Designing a nanobody against a helix-turn-helix protein

The surface this nanobody covers is largely helical, with adjoining loops, and mixes hydrophobic side chains with charged ones. It belongs to a helix-turn-helix type 11 domain-containing protein from the Terrabacteria group. All structures and binding effects here are computed, and none has been measured.

Target sequence: MDGGEDAQGANDDISKCNNCTLDCTLEELTLLRLLVSEPTMTQKQLAEALGVSERTVKTRTVDLQTRQLLHREGGRRNGRWVVPSVVQDELGVAG

Starting nanobody: QVQLVESGGGLVQAGGSLRLSCAASGSDDIVLLNGWYRQAPGKQRELVAVIFSNGVTEYADSVEGRSTISSDNAKNTVYLQLSSLKPEDTAVYYCNAVMKDRYNPHELNPYWGQGTQVTVSS

Predicted starting complex, target first:
């Protein structure tokens, strides 16, 4: 009979929302917010805007895509970045 | 021609406060965001705080709780208030603006100030 479980610990883990907080760096949050407003920015434009190399932007966008916080629609010439609506809600863009 | 001019830096004792200003001139383009960056000796430049056109702000962990970024649209000026300053905050602080060209909306242009030195003595 196991009456020694700490229900508080288990409840604390469950009560922390799975989608409530983006675990993103300042640089990632800035990139996501910029792409919500300007979804057609190229990786070169993002690099210039954020003061980083194109390689850094590529790494960040690939990581965000792997984490399903960002995806790309369309082809190379007409592609657009999409920040999913649930991610936009977490960013607070509905202000 | 867009120019960003920082001011408000200087020498301050640890625990003190400074307000950095970034005055913009020469543009009626749409501002998408304003950022403050810093570069300490021997380190890479890092983003400190950002304010977006919708008023949302974000901060680096190193200054969260000790800094406030704000804007005054009437003066075309962005501020970074720093408090509880530490020697680790010693750096050149740069302001940045990302603007959308009024006449060619596909053109996004970054602008950078020349920097203002902040030195925090122990």
């Amino acid at each position: 009979m196991d009456g020694g479980e700490d229900a508080q610990g288990a409840n604390d883990d469950i009560s922390k929302c799975n989608n409530c907080t983006l675990d993103c760096t300042l640089e990632e949050l800035t990139l996501l917010r910029l792409l919500v407003s300007e979804p057609t920015m190229t990786q070169k434009q993002l690099a210039e805007a954020l003061g980083v190399s194109e390689r850094t932007v590529k790494t960040r966008t690939v990581d965000l895509q792997t984490r399903q916080l960002l995806h790309r629609e369309g082809g190379r010439r007409n592609g657009r970045w999409v920040v999913p609506s649930v991610v936009q809600d977490e960013l607070g863009v509905a202000g | 021609q867009v120019q960003l001019v920082e001011s408000g830096g200087g020498l301050v004792q640890a625990g003190g406060s400074l307000r950095l200003s970034c005055a913009a001139s020469g543009s009626d383009d749409i501002v998408l965001l304003n950022g403050w960056y810093r570069q300490a000796p021997g380190k890479q430049r890092e983003l400190v705080a950002v304010i977006f056109s919708n008023g949302v702000t974000e901060y680096a962990d190193s200054v969260e709780g000790r800094s406030t970024i704000s804007s005054d649209n009437a003066k075309n000026t962005v501020y970074l208030q720093l408090s509880s300053l530490k020697p680790e905050d010693t750096a050149v602080y740069y302001c940045n603006a990302v603007m959308k060209d009024r006449y060619n909306p596909h053109e996004l242009n970054p602008y950078w100030g020349q920097g203002t030195q902040v030195t925090v003595s122990s």

Numbering runs sequentially along each chain, without an antibody scheme. Each candidate makes replacements in the binder and is compared with the reference, the best design up to that point.

Problem. The binder's Leu108, in CDR3, rests against the target's Glu38 and Met41. Is the L108I candidate predicted to be a stronger or weaker binder than the starting design?

Solution. Stronger, and it becomes the reference. Ile108 touches the same residues, so the contacts do not explain the gain. Branching nearer the backbone may simply fit better.

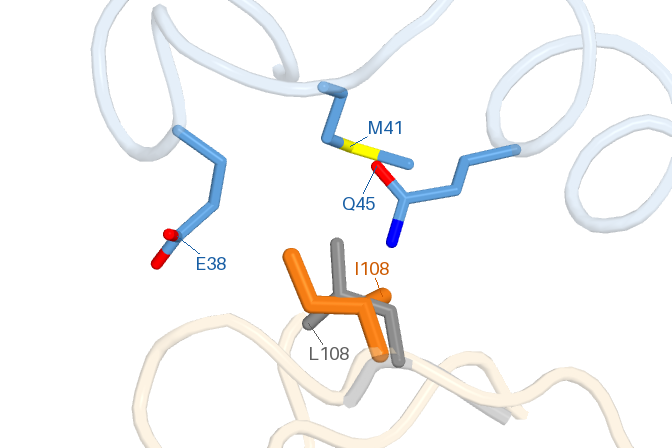
L108I beside the target's Glu38, Met41 and Gln45, with the old side chain gray, the new one orange and target residues blue. The close-ups each come from a single predicted structure, whose polar contacts are dashed; the text counts only contacts that most of the models share.

Problem. This candidate combines N54D, V56F, E58M and D101N. In CDR2, Asn54 grazes the target's Val93, Val56 lies against its Arg33, and Glu58 forms a salt bridge with that arginine. Asp101, in CDR3, has no lasting contact. Does the candidate bind more tightly in the model?

Solution. Yes, and all four replacements carry forward. Asp54 takes over the salt bridge, Phe56 covers the target's Arg33, Leu91 and Gly92, and Met58 meets its Leu26, Leu29 and Thr30. Asn101 stays uninvolved. Burying more hydrophobic surface while keeping the charge pair plausibly helps, but no single replacement can be credited.

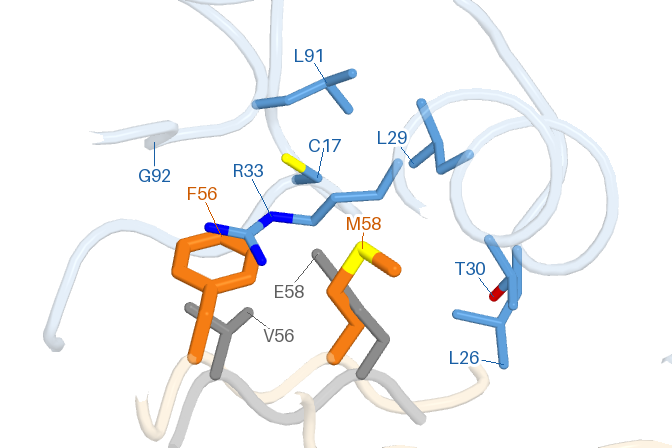
E58M and V56F near the target's Leu26, Leu29, Thr30, Arg33, Leu91 and Gly92.

Problem. Phe52, in the binder's CDR2, lies against the target's Thr30 and Arg33. Claim: the F52G candidate and the reference are predicted to bind about equally. True or false?

Solution. False; the candidate does worse and is dropped. Gly52 makes no lasting contact. Removing the side chain probably leaves a gap over the target helix and loosens the binder's loop.

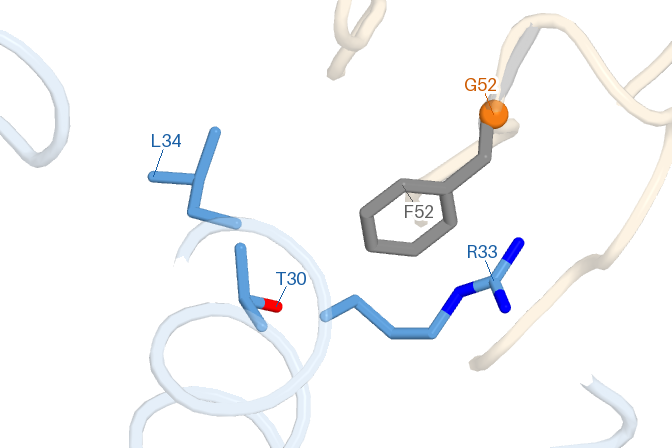
F52G with the target's Thr30, Arg33 and Leu34.

Problem. The binder's Met58 touches the target's Leu26, Leu29 and Thr30. If the reference acquires M58N, which way does predicted binding move?

Solution. Probably nowhere, and the reference stands. Asn58 still reaches both leucines, though not Thr30, and the binder's Phe56 loses the target's Gly92. A shorter, polar side chain apparently suffices here.

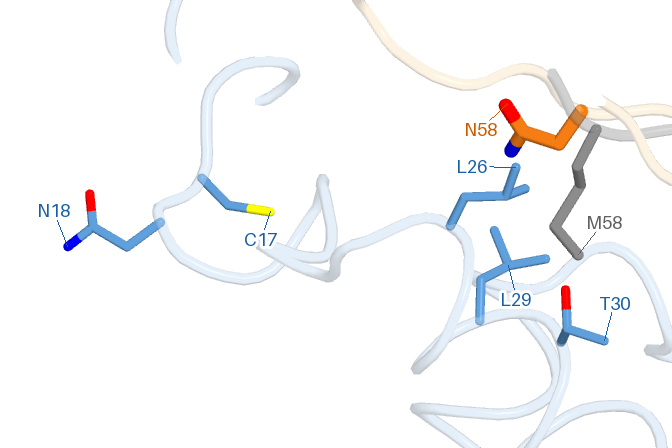
M58N with the target's Leu26, Leu29 and Thr30.

Problem. Pro110, in the binder's CDR3, sits against the target's Glu48 and Ala49. How should P110L rank against the reference in predicted binding?

Solution. Below it, so Pro110 stays. Leu110 touches the same residues, and the binder's Glu64 gains contact with the target's Asn18. The contacts give no clear cause, though leucine may be too bulky this close to the helix.

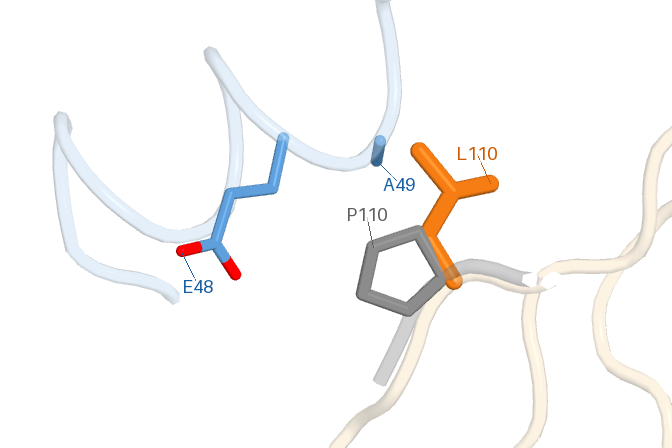
P110L with the target's Glu48 and Ala49.

Problem. Tyr59, in the binder's CDR2, only brushes the target's Asn18 and Leu26. Before Y59I goes on an order sheet, is it expected to hurt binding?

Solution. No, it is essentially neutral, and the reference is unchanged. Ile59 just brushes Leu26. This position seems too peripheral for the aromatic ring to matter.

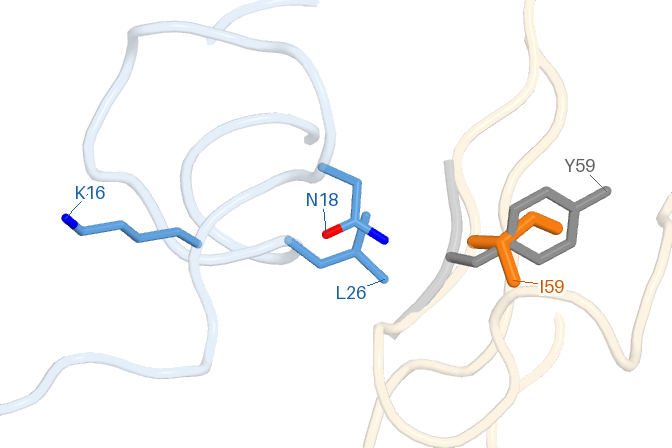
Y59I with the target's Lys16, Asn18 and Leu26.

Problem. Val50, in the binder's CDR2, lightly touches the target's Leu26 and Thr30. Is V50L modelled as a stronger or weaker binder than the reference?

Solution. Much weaker, and it is discarded. Leu50 presses against Thr30, while the binder's Phe56 loses the target's Gly92. Valine's light touch may conceal a tight space, where a longer side chain disturbs the seating of CDR2.

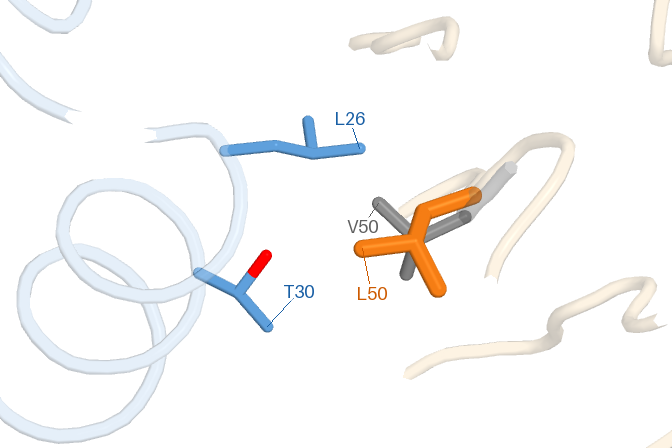
V50L with the target's Leu26 and Thr30.

Problem. The binder's Pro110 still lies against the target's Glu48 and Ala49. Does P110A bind more tightly than the reference in the prediction?

Solution. Yes, and it becomes the reference. Ala110 touches only Glu48, but other binder residues gain contacts. Asn96 hydrogen-bonds to the backbone of the target's Ala49, and Trp112 bonds to the backbone of Glu48 and meets the target's Leu50. A small residue probably lets this region settle closer, which also fits the leucine result.

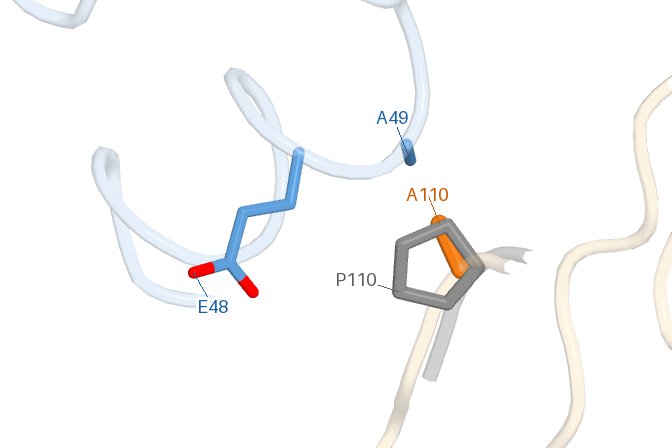
P110A with the target's Glu48 and Ala49.

Problem. This candidate combines F52L, F56R, Y59F and I108Y. On the target, Phe52 touches Thr30 and Arg33, Phe56 covers Arg33, Leu91 and Gly92, Tyr59 brushes Asn18 and Leu26, and Ile108 meets Glu38 and Met41. Claim: predicted binding stays about equal. True or false?

Solution. False; it is worse, and nothing is kept. Leu52 retains only Arg33, and Phe59 brushes Leu26. Arg56 bonds to the Gly92 backbone but brings positive charge close to Arg33. Tyr108 hydrogen-bonds to Glu38 and reaches the target's Gln45, while the binder's Ala110 contact and Trp112 bond with the target's Glu48 disappear. Repulsion or a shifted CDR3 could be responsible, but the replacements cannot be separated.

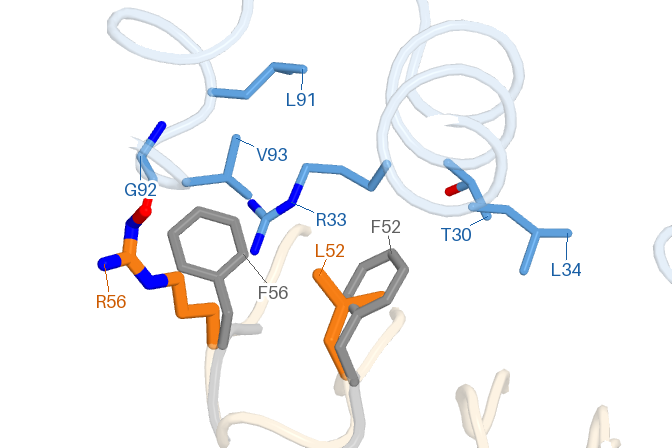
F56R and F52L with the target's Thr30, Arg33, Leu34, Leu91 and Gly92.

Problem. Leu32, in the binder's CDR1, rests on the target's Leu34 and Glu38. If the reference acquires L32F, which way does computed binding move?

Solution. Downward, most likely, so Leu32 stays. Phe32 keeps Leu34 but loses Glu38. The binder's Arg45 also loses its bond to the target's Gly51 backbone, and Phe52 leaves the target's Thr30. The larger, rigid ring may nudge the whole binder out of position.

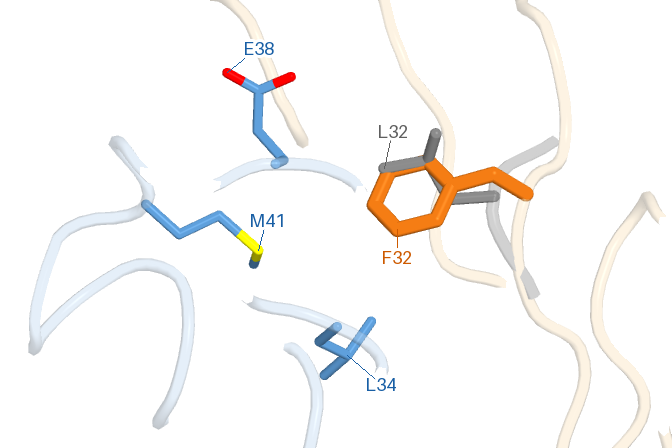
L32F with the target's Leu34, Glu38 and Met41.

Problem. This candidate combines V50I, D54L, F56G and I108M. On the target, Val50 brushes Leu26 and Thr30, Asp54 pairs with Arg33, Phe56 covers Arg33, Leu91 and Gly92, and Ile108 meets Glu38 and Met41. How should its predicted binding rank?

Solution. Far below the reference, and it is dropped. Ile50 presses on Thr30, Leu54 loses the salt bridge, Gly56 scarcely reaches Arg33, and Met108 keeps the same partners. Crowding at binder position 50 would echo V50L, but lost packing around Arg33 could also contribute.

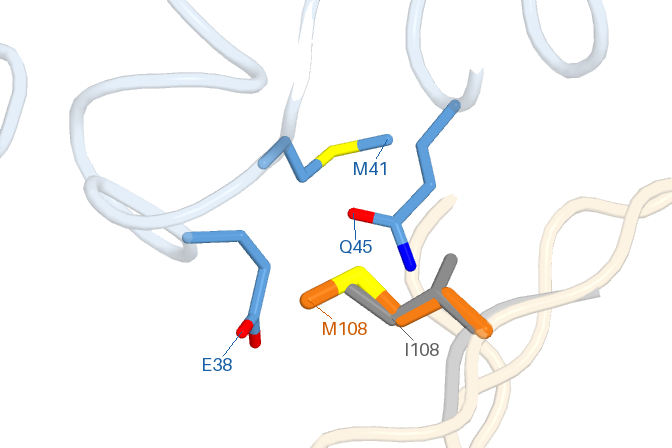
I108M with the target's Glu38, Met41 and Gln45, the old binder superimposed on the new pose.

Problem. His106, in the binder's CDR3, hydrogen-bonds through its backbone to the target's Gln45. Would ordering H106G mean a predicted loss of binding?

Solution. No, it is about neutral, and the reference stands. Gly106 makes the same bond, which needs no side chain and so probably accounts for the tolerance.

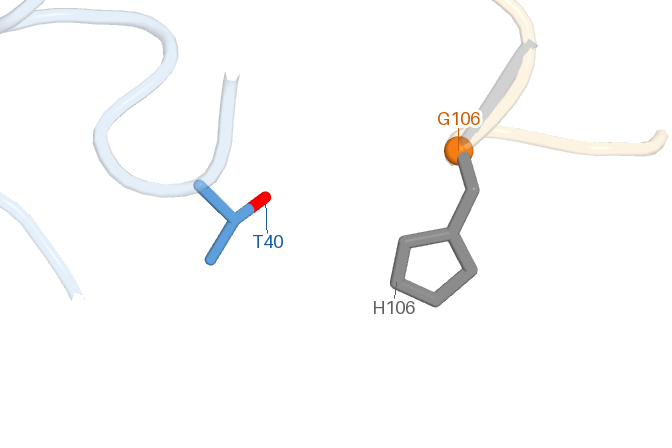
H106G with the target's Thr40.

Problem. Leu33, in the binder's CDR1, lies against the target's Leu34. Is L33A predicted to be stronger or weaker than the reference?

Solution. Neither, and it is not adopted. Ala33 only grazes Leu34, and the binder's Leu32 loses that contact, but its Phe52 picks it up. The neighboring ring may compensate.

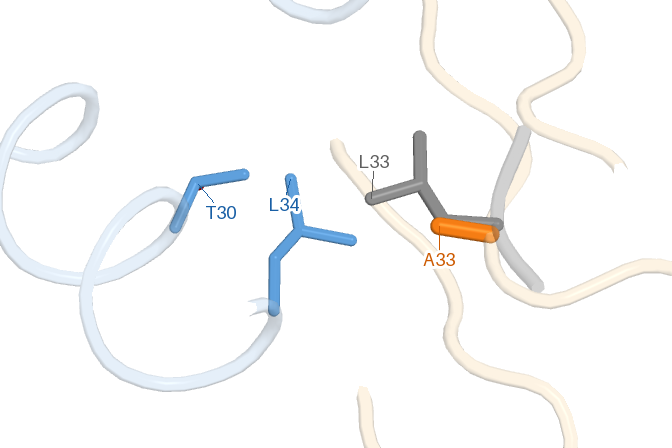
L33A with the target's Thr30 and Leu34.

Problem. Asn96, in the binder's CDR3, hydrogen-bonds to the backbone of the target's Ala49. Is N96G expected to bind more tightly?

Solution. No, it is weaker, so Asn96 stays. Gly96 has no lasting contact, and the binder's Trp112 loses its bond to the target's Glu48 and its contact with Leu50. The binder's Tyr37 bonds to the Ala49 backbone instead, apparently without making up the loss.

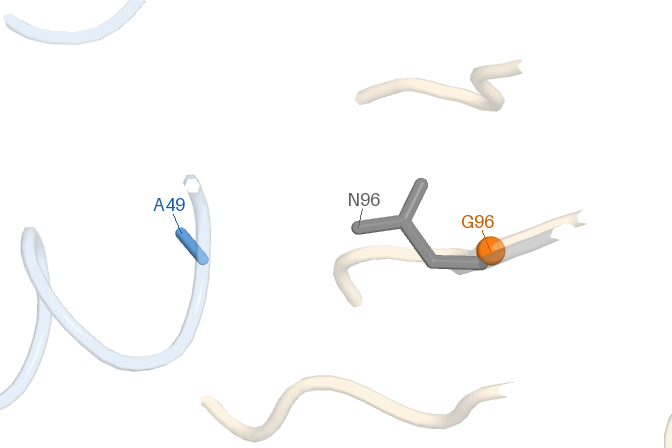
N96G with the target's Ala49.

Problem. The binder's Phe56 covers the target's Arg33, Leu91 and Gly92. Claim: the reversion F56V leaves predicted binding about equal. True or false?

Solution. True, and the reference keeps Phe56. Val56 touches only Arg33, which suggests that reaching Leu91 and Gly92 adds little.

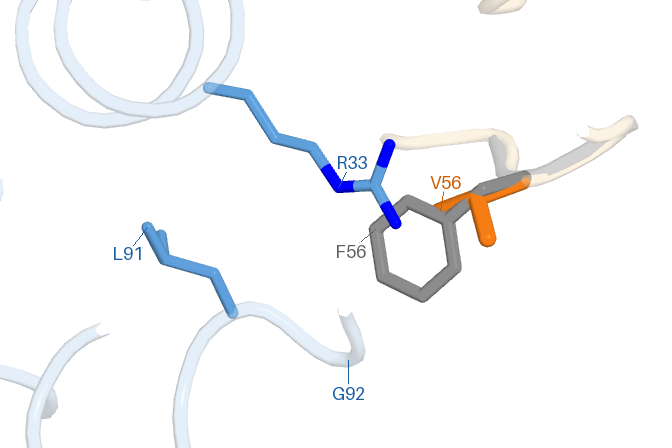
F56V with the target's Arg33, Leu91 and Gly92.

Problem. The binder's Phe52 rests on the target's Thr30 and Arg33. If the reference acquires F52V, which way does modelled binding move?

Solution. It probably stays flat, and the reference holds. Val52 keeps Arg33. The binder's Leu33 and Val50 close in on Thr30, while its Met58 leaves that residue. Unlike glycine, a modest hydrophobic side chain seems to be enough when its neighbors adjust.

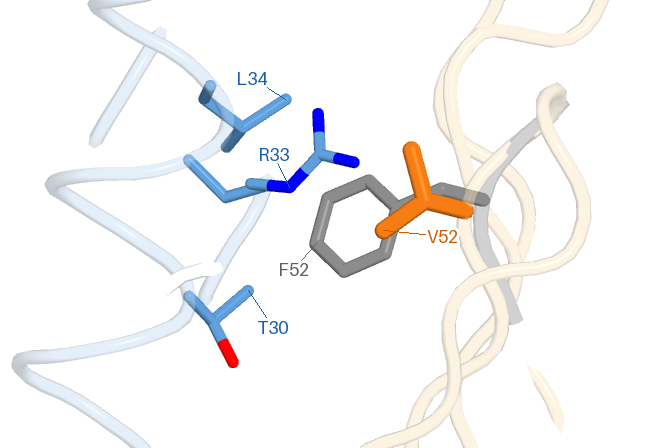
F52V with the target's Thr30, Arg33 and Leu34.

Problem. The binder's Asn96 still bonds to the backbone of the target's Ala49. How should N96V rank in predicted binding?

Solution. Below the reference, and it is dropped. Val96 merely grazes Ala49, although the binder's Tyr37 gains a bond to the target's Leu50 backbone. Neither valine nor glycine has a hydrogen-bonding side chain, which points to the asparagine's amide as the useful feature.

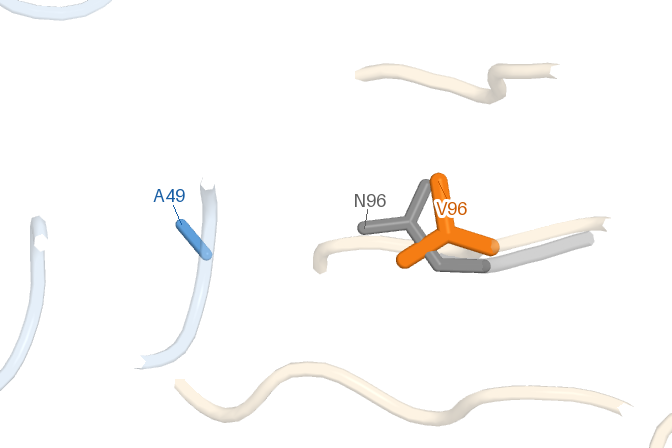
N96V with the target's Ala49.

Problem. The binder's Asp54 forms a salt bridge with the target's Arg33. Before D54R is ordered, is it predicted to hurt binding?

Solution. No, it is essentially neutral, and Asp54 stays. Arg54 makes no lasting contact, and the binder's Phe56 loses the target's Leu91 and Gly92. The salt bridge may be worth little because water competes for it, and a flexible arginine can turn away from a like charge.

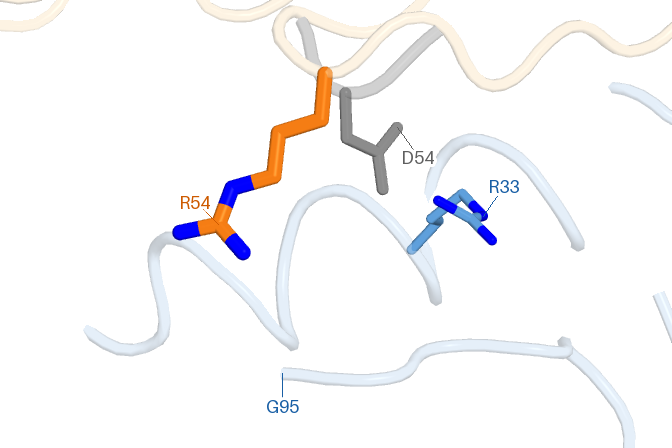
D54R with the target's Arg33 and Gly95.

Problem. This candidate combines L32Y, V50K, F52L and F56W. On the target, Leu32 touches Leu34 and Glu38, Val50 brushes Leu26 and Thr30, Phe52 meets Thr30 and Arg33, and Phe56 covers Arg33, Leu91 and Gly92. Is it predicted to be stronger or weaker?

Solution. Far weaker, and it is discarded. The model cannot place the binder reliably, so no new contacts can be read. Enlarging binder residues 32 and 50 was unfavorable before and may be again, but the cause is not isolated.

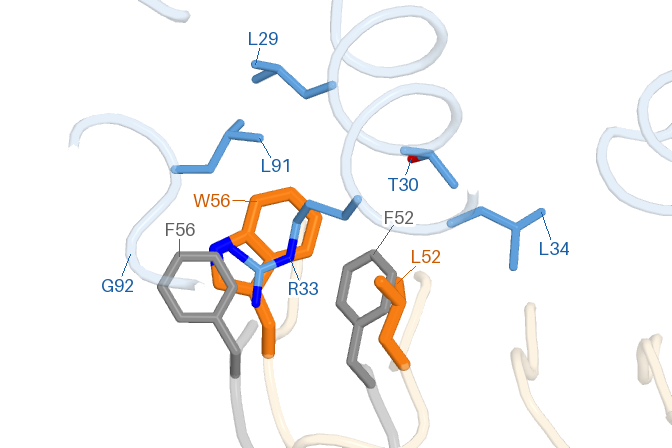
F56W and F52L with the target's Thr30, Arg33, Leu34, Leu91 and Gly92.

The best design overall carries N54D, V56F, E58M, D101N, L108I and P110A. It is predicted to bind far better than the starting nanobody, with a confidently modelled interface.

Final nanobody: QVQLVESGGGLVQAGGSLRLSCAASGSDDIVLLNGWYRQAPGKQRELVAVIFSDGFTMYADSVEGRSTISSDNAKNTVYLQLSSLKPEDTAVYYCNAVMKNRYNPHEINAYWGQGTQVTVSS

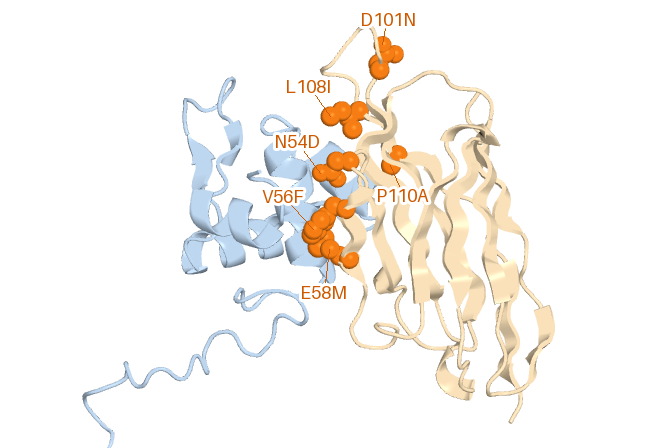
The final complex, with the target pale blue, the binder pale orange and side chains that differ from the start as orange spheres.

Against the target helix running from Leu26 to Leu34, the predictions favor hydrophobic side chains of the right size. Binder position 50 does best as valine and position 32 as leucine rather than phenylalanine. Position 52 needs some bulk over the target's Arg33, and either phenylalanine or valine serves. Positions 54, 56 and 58 gain as part of a group, yet each tolerates a single change, as do 33, 59 and 106.

On the CDR3 side, the predictions favor isoleucine at 108 against the target's Glu38 and Met41, a small alanine at 110 beside Glu48, and asparagine at 96 to bond with the Ala49 backbone. The binder's Leu47, Lys100 and Trp112 also contribute contacts, though none is tested by replacement. The predictions argue against added bulk at 32, 50 and 110, glycine at 52, and loss of the hydrogen-bonding side chain at 96.